Client: An exposed phenylalanine, with two others nearby, marks the strands of my target, a bacterial cold-shock domain (CSD) protein. I have an antibody Fv against it.

The target: MQNGTIKRLVMEKGFGFITPDDKSILPAGKEDLFFHNSGVVEGTIDALKEGQRVSFEVDNSDPVKGIKAVSVKGE

The starting Fv: VH: EVKLVESGGGLVQPGGSRKLSCAASGFTYDFNLMAWVRQAPGKGPEWVAFIILQEDIEYYADTVTGRFTISRENAKNTLYLEMSSLRSEDTAMYYCARLNYDSDSGTFRIYWGQGTSVTVSS VL: DVVMTQTPLSLPVSLGDQASISCRSSQSLLDRRGDNLLHWYLQKPGQSPKLLIYKASTRASGVPDRFSGSGSGTDFTLKISRVEAEDLGVYFCSQSLGIFDTFGGGTKLEIK

The two are predicted to dock like this:
């Protein structure tokens, strides 16, 4: 389980970005982590706010699609 | 350097079909969207379809829904647009595009191909 | 879809003139952050569109300060304070508020 802060929400396209507390989970050169509405639990992306604290898991299972956050949950 | 090369255009009769391809070259791994954008002569660009890369979720404009299919081949870094039931209003230059969202500035960085022309005419 | 209407369709100018291009949207382009998701592009012949102004008023990197954008909600303006030869081409406004971006019909800036 990881923790972070919602950095940006792109509501119109259904995704956003998280600034993780532990920057070591990020690939070199990356400062935030993509997530999609389908990866939000206990609600939808519409219920999240920029600056909100969240918990999440890292999904790095598909190197072609790249790293993302899943199981994103507001605190 | 990312280079996008479209192919598969040409002249086609109304009701016909075409499959467009977009080959990417150069090492790229940080795109959020892959898209097809068309521009009819004398008009502005029109997004016709896109994929959210991290989710393989496809979106289609109302003007092409049910007639066009976007797809990709991961191993070859290739994007496709299958077009059927073509109409004269589908006549346009078709561009492949890849987009990376810059969350700091809140804009997309867009990498455009050179385009392939599709003409639907009897 | 959000309809974008540009005026004028053609804008003949002399070099050094000020130019002004209007863009109106069928609905407000303010997002929930209060940003206007309205952008301006220049397309030169044989090229893809190039971003000039994003979020109504912010110049993209490398764009000269003679370009300025203003407006909010549904009515937006692009101004060029002193037109140079490299500024000629077709200008498009676009919106990114909806799931699909849409563009205006374009304004051709040309020498009279």
């Amino acid at each position: 389980m990881q923790n972070g802060t919602i950095k940006r929400l792109v509501m119109e396209k259904g995704f956003g970005f998280i600034t993780p507390d532990d920057k070591s989970i990020l690939p070199a050169g990356k400062e935030d982590l993509f997530f999609h509405n389908s990866g939000v639990v206990e609600g939808t992306i519409d219920a999240l706010k920029e600056g909100q604290r969240v918990s999440f898991e890292v999904d790095n299972s598909d190197p072609v699609k790249g790293i993302k956050a899943v199981s994103v949950k507001g605190e | 350097e990312v280079k996008l090369v479209e192919s598969g255009g040409g002249l086609v009769q109304p009701g016909g079909s075409r499959k467009l391809s977009c080959a990417a070259s150069g090492f790229t791994y940080d795109f959020n969207l892959m898209a097809w954008v068309r521009q009819a002569p004398g008009k502005g660009p029109e997004w016709v379809a896109f994929i959210i890369l991290q989710e393989d979720i496809e979106y289609y404009a109302d003007t092409v829904t049910g007639r066009f299919t976007i797809s990709r081949e991961n191993a070859k870094n290739t994007l496709y647009l299958e077009m059927s039931s073509l109409r004269s209003e589908d006549t346009a230059m078709y561009y492949c595009a890849r987009l990376n969202y810059d969350s700091d500035s809140g804009t997309f960085r867009i990498y455009w191909g050179q385009g392939t022309s599709v003409t639907v005419s009897s | 879809d959000v309809v974008m209407t540009q005026t004028p369709l053609s804008l003949p100018v002399s070099l050094g003139d000020q130019a002004s291009i209007s863009c109106r949207s069928s609905q407000s382009l303010l997002d929930r952050r209060g940003d206007n998701l309205l952008h301006w592009y220049l397309q030169k012949p044989g090229q893809s569109p190039k971003l000039l102004i994003y979020k109504a008023s912010t110049r993209a990197s490398g764009v000269p300060d003679r370009f300025s954008g203003s407006g909010s909600g549904t009515d937006f303006t692009l101004k060029i304070s002193r037109v140079e030869a490299e500024d000629l081409g077709v200008y498009f406004c676009s919106q990114s508020l909806g799931i699909f971006d849409t563009f205006g019909g374009g304004t051709k800036l040309e020498i009279k």

Consultant: That residue is Phe15, alongside Phe17 and Phe34, with several lysines and an arginine around them. Antibody residues are marked heavy or light and numbered sequentially along each chain; all others are the target's. The structures and binding outcomes here are all computed predictions, not experimental measurements.

Client: What does heavy Ser105→Phe / light Arg33→His do?

Consultant: It ranks lower than the start. In CDR-L1, light Arg33 forms a salt bridge with Glu50, whereas histidine offers only a hydrogen bond, a plausible cost. Heavy Phe105 finds no stable partner, and the pose moves.

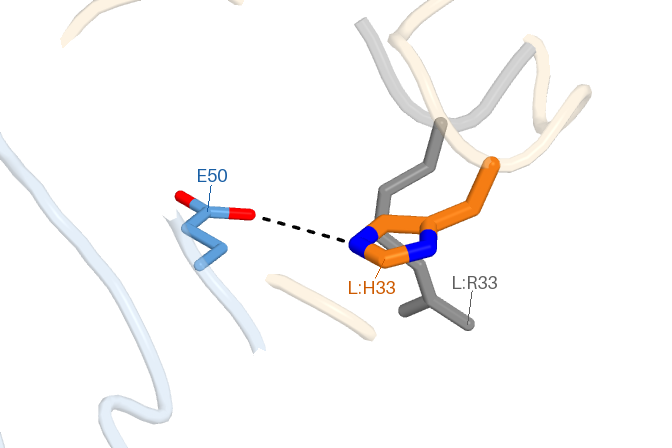
Light Arg33→His near Glu50, with the old binder laid onto the new pose; old side chains are gray, new ones orange and target residues blue. The close-ups each come from a single predicted structure, whose polar contacts are dashed; only those that persist from model to model count as bonds in the text.

Client: And heavy Tyr101→Lys / light Leu97→Tyr?

Consultant: Computed binding goes down sharply, and no reliable pose emerges. Heavy Tyr101 in CDR-H3 lies against Arg8, Val10, Phe15 and Phe17, a largely nonpolar patch that probably suits lysine poorly. Light Leu97 only grazes Glu12, though its replacement could also contribute.

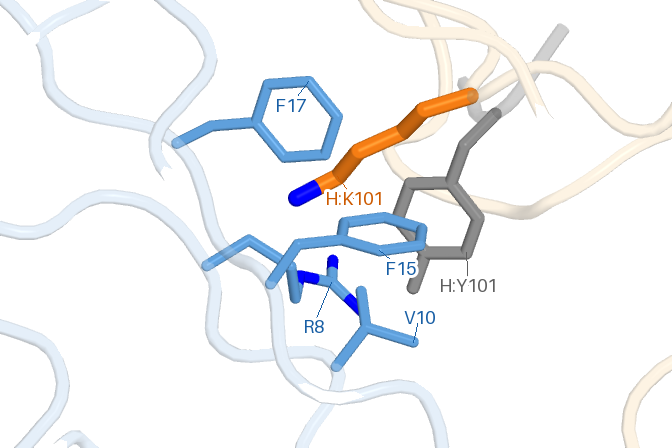
Heavy Tyr101→Lys with Arg8, Val10, Phe15 and Phe17, the variant laid onto the earlier pose.

Client: How about heavy Asn32→Tyr / heavy Phe108→Trp?

Consultant: It comes out level in the prediction, so the start remains the running best. Heavy Tyr32 builds faint contact with Phe17 and Phe34 into packing and hydrogen-bonds to Lys30. Heavy Trp108 covers Lys13 and Phe15 as phenylalanine does. But heavy Tyr101 leaves Phe15, so gains and losses may cancel.

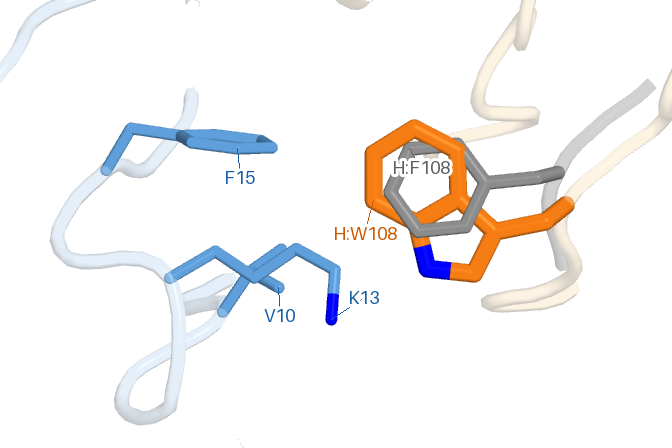
Heavy Phe108→Trp with Val10, Lys13 and Phe15.

Client: Light Arg33→Met / light Ser96→Arg?

Consultant: This candidate underperforms in silico. Uncharged methionine gives up the Glu50 salt bridge, while light Arg96 merely brushes Glu12, like the serine. Heavy Tyr101 also slips off Val10 and Phe15. As with histidine, losing the charge at light 33 is a likely cause.

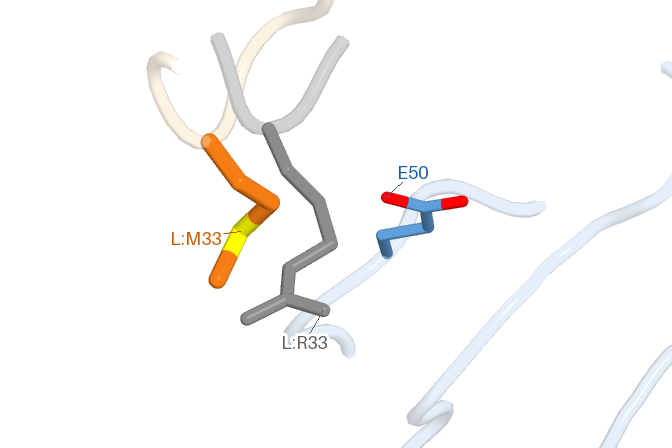
Light Arg33→Met near Glu50, with the old binder laid onto the new pose.

Client: What about heavy Gln54→Ile / heavy Phe108→Tyr?

Consultant: It comes out ahead in the prediction and becomes the running best. In CDR-H2, heavy Gln54 touches Phe34 and makes a backbone hydrogen bond to Lys68. Isoleucine trades that bond for broad packing across Phe34, Lys65, Gly66, Ile67 and Lys68. Heavy Tyr108 keeps Lys13 but releases Phe15. The nonpolar fit at heavy 54 looks the likelier benefit, although the edits arrive together.

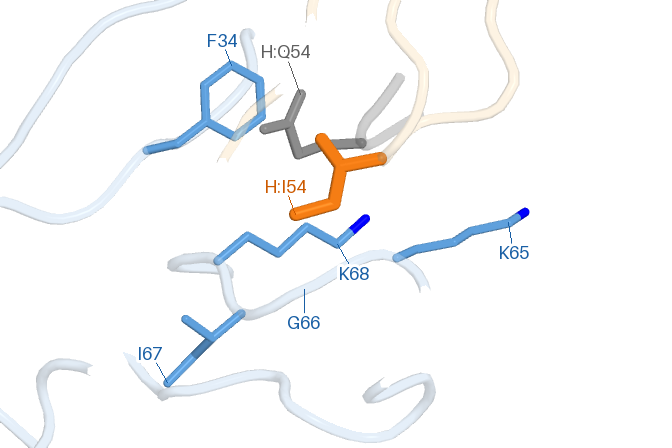
Heavy Gln54→Ile with Phe34, Lys65, Gly66, Ile67 and Lys68.

Client: From there, heavy Phe50→Asp / heavy Tyr108→Asp?

Consultant: The pair is predicted to impair binding. Both positions lie near Lys13, yet neither aspartate forms a salt bridge. Heavy 108 stops packing against the lysine, and heavy 50 loses its faint contact. Short acids seem poor substitutes for rings here.

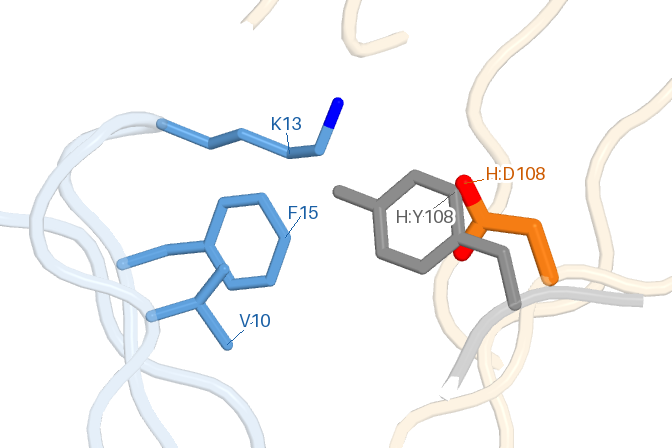
Heavy Tyr108→Asp with Val10, Lys13 and Phe15.

Client: Heavy Leu53→Ile / heavy Ser103→Asp?

Consultant: Computed binding goes up, and both edits join the running best. Heavy Ile53 settles against Lys65, which leucine hardly reaches. Heavy Asp103 retains the backbone hydrogen bond to Arg8 but drops serine's hydrogen bonds to Lys7 and Asp32 and its packing on Lys7 and Phe17. The Lys65 contact may help, but with so much lost, contacts don't fully explain the gain.

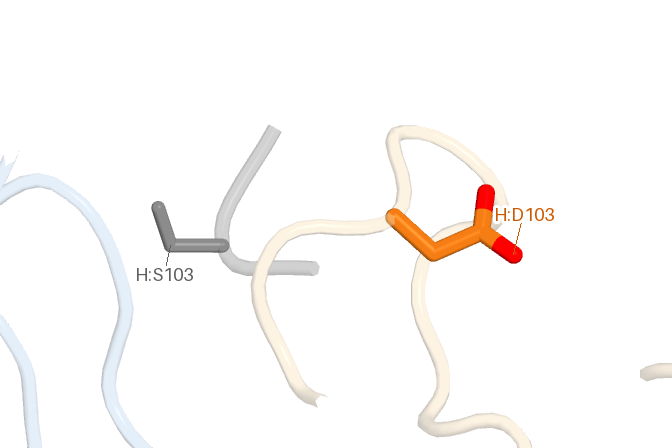
Heavy Ser103→Asp, with the old binder laid onto the new pose and no target residue near enough to draw.

Client: What happens with heavy Tyr29→Phe / light Ile99→Ser?

Consultant: It ranks far lower. In CDR-H1, heavy Tyr29 rests on Lys30, while phenylalanine only skims Val64. In CDR-L3, light Ser99 preserves the backbone hydrogen bond to Lys13 but lacks isoleucine's packing against it. Either loss could matter, and heavy Ile52 and heavy Ile53 also let go of Phe15 and Lys65, respectively.

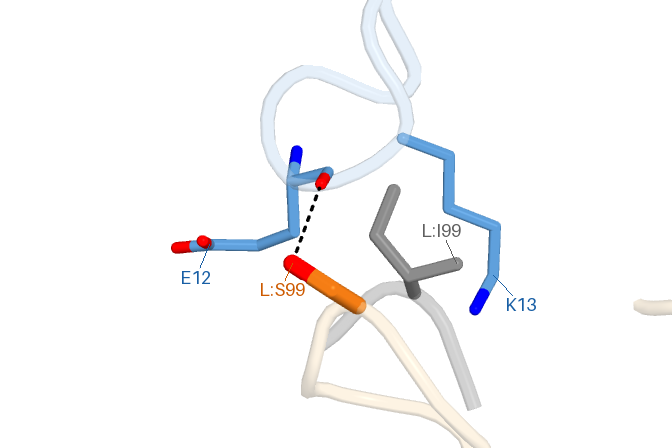
Light Ile99→Ser with Glu12 and Lys13.

Client: And heavy Asp102→Glu / heavy Gly106→Glu?

Consultant: This one comes out behind in the prediction. The longer heavy Glu102 reaches Phe17 and forms a salt bridge with Lys30, though it still sits near the like-charged Asp32. Heavy Glu106 has no lasting contact, where glycine grazes Arg8. The contacts don't account for the drop; perhaps the loop needs glycine's flexibility.

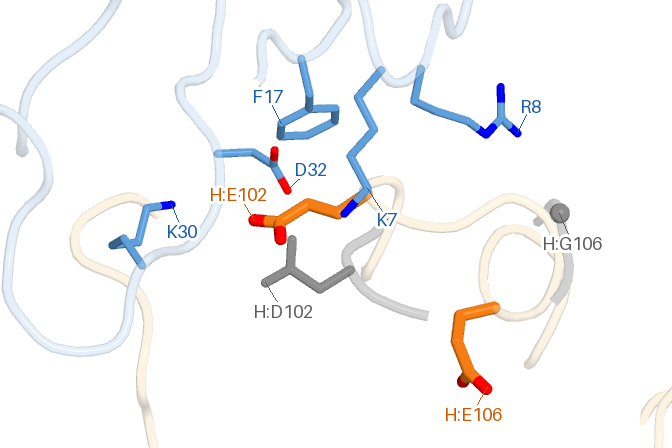
Heavy Asp102→Glu / heavy Gly106→Glu with Lys7, Arg8, Phe17, Lys30 and Asp32.

Client: Light Phe100→Met / light Asp101→Glu?

Consultant: It ranks about the same, and the running best stands. Light 100 loses a marginal contact with Lys13, and light 101 loses its salt bridge to that lysine. Meanwhile light Arg32 pairs with Asp46, which may compensate.

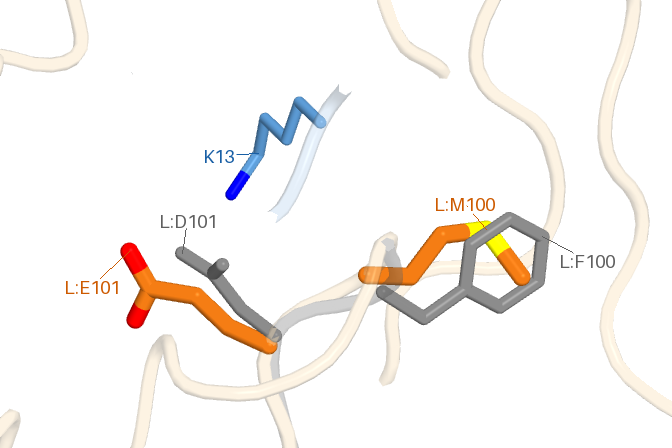
Light Phe100→Met / light Asp101→Glu with Lys13.

Client: How does heavy Tyr108→Phe / light Ser96→Asp fare?

Consultant: It underperforms badly in silico. The restored heavy Phe108 packs against Val10 and Phe15 instead of Lys13. Light Asp96 just brushes Lys13, where serine brushes Glu12, and heavy Ile53 loses Lys65. Reduced packing around Lys13 may contribute, but neither edit can be singled out.

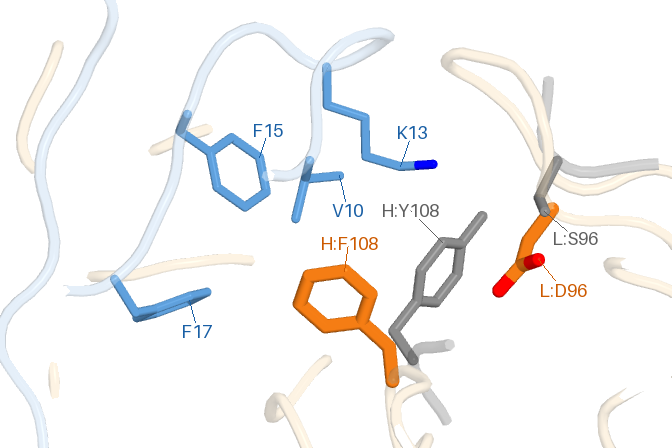
Heavy Tyr108→Phe / light Ser96→Asp with Val10, Lys13, Phe15 and Phe17.

Client: Heavy Tyr29→Phe / heavy Phe50→Tyr?

Consultant: Computed binding falls steeply. Heavy Phe29 again leaves Lys30, barely reaching Val64 and Lys65. Heavy Tyr50 loosens phenylalanine's packing against Lys13, and heavy Ile52 loses Phe15. Both candidates with heavy Phe29 drop a long way, suggesting the tyrosine hydroxyl matters, though each carries another edit.

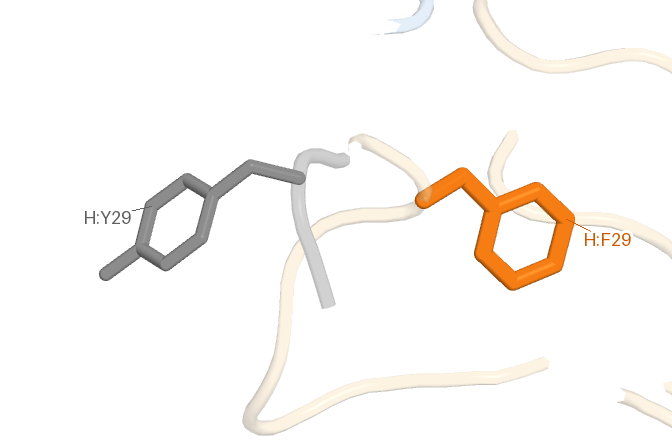
Heavy Tyr29→Phe, with the old binder laid onto the new pose and no target residue close enough to show.

Client: What of light Gly98→Arg / light Ile99→Tyr?

Consultant: These edits are predicted to impair binding severely. Both original residues hydrogen-bond to Lys13 through the backbone, and both bonds disappear, although light Tyr99 still packs there. The pose changes, and heavy Ile52 comes off Phe15 and Phe34. This turn probably has little room for larger side chains.

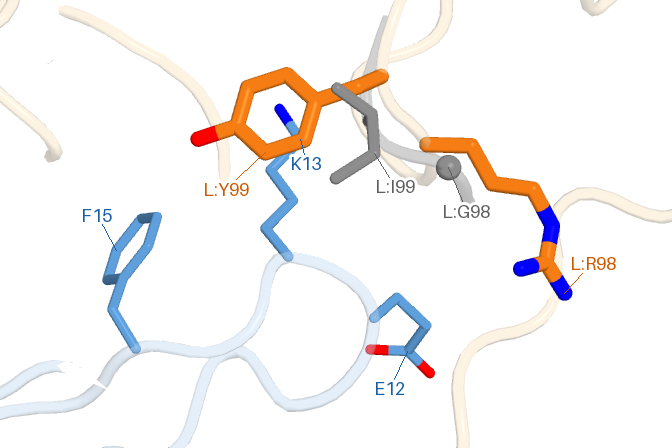
Light Gly98→Arg / light Ile99→Tyr with Glu12, Lys13 and Phe15.

Client: Light Arg32→Lys / light Leu97→Thr?

Consultant: It outperforms the running best in silico and takes its place. Light Arg32 leans on Met11, whereas lysine forms a salt bridge with the helical Asp46. Light Thr97 stays at the fringe of Glu12, like leucine. The new charge pair is the visible difference, though the threonine may contribute too.

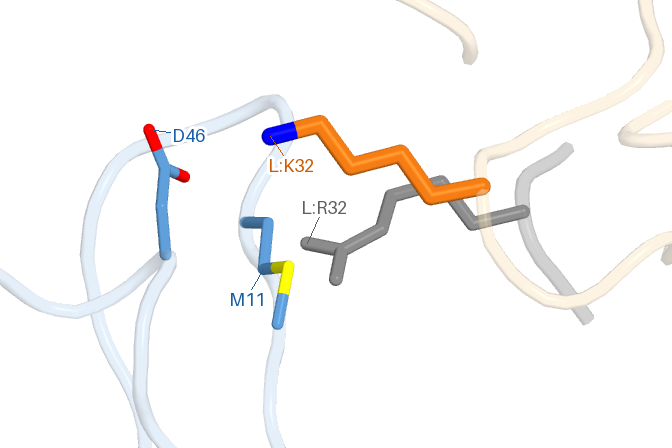
Light Arg32→Lys with Met11 and Asp46.

Client: And heavy Phe50→Tyr / heavy Tyr101→Val?

Consultant: It comes out far behind in the prediction. Heavy Val101 still meets Phe15 and Phe17 but loses Val10 and the backbone hydrogen bond to Arg8, so valine seems too small to span the patch. Heavy Tyr50, like phenylalanine here, makes only glancing contact, yet heavy Ile52 again leaves Phe15, so it may share the blame.

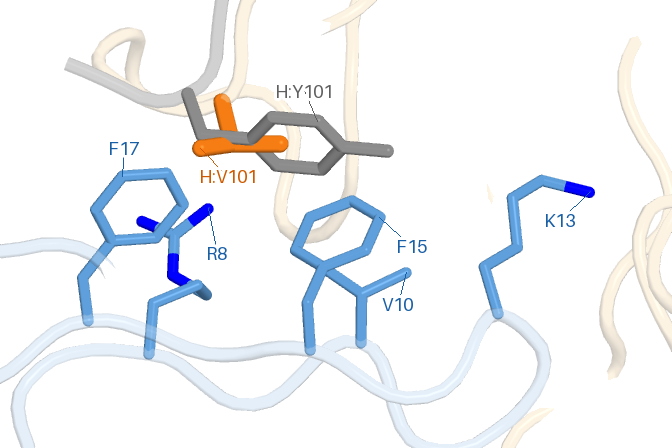
Heavy Tyr101→Val with Arg8, Val10, Lys13, Phe15 and Phe17.

Client: Which design is best overall?

Consultant: The one carrying heavy Leu53→Ile / heavy Gln54→Ile / heavy Ser103→Asp / heavy Phe108→Tyr / light Arg32→Lys / light Leu97→Thr. It ranks far higher than the start, with a confidently predicted interface.

Its sequence: VH: EVKLVESGGGLVQPGGSRKLSCAASGFTYDFNLMAWVRQAPGKGPEWVAFIIIIEDIEYYADTVTGRFTISRENAKNTLYLEMSSLRSEDTAMYYCARLNYDDDSGTYRIYWGQGTSVTVSS VL: DVVMTQTPLSLPVSLGDQASISCRSSQSLLDKRGDNLLHWYLQKPGQSPKLLIYKASTRASGVPDRFSGSGSGTDFTLKISRVEAEDLGVYFCSQSTGIFDTFGGGTKLEIK

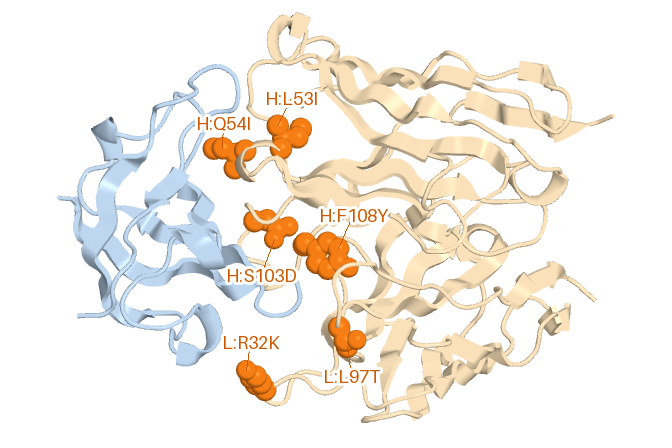
The final complex, target pale blue and binder pale orange, with side chains that differ from the start as orange spheres.

Client: So what does this target want from a binder?

Consultant: The predictions favor nonpolar cover for its phenylalanines: tyrosine at heavy 101 across Val10, Phe15 and Phe17, and isoleucines at heavy 52 to 54 running from Phe15 and Phe34 to the Lys65–Lys68 stretch. Around that core they favor matched charges, with heavy Glu55 and heavy Asp56 facing Lys68 and Lys65, and light Lys32 and light Arg33 facing Asp46 and Glu50. Lys13 is best held by the backbone of light Gly98 and light Ile99, with the isoleucine packed against it.

Since the edits come in pairs, the cautions are inferences. Avoid lysine or valine at heavy 101, neutral residues at light 33 and bulk at light 98 and 99. Keep tyrosine at heavy 29 and 108 and phenylalanine at heavy 50, and don't expect an acid to improve predicted binding simply because a lysine is near.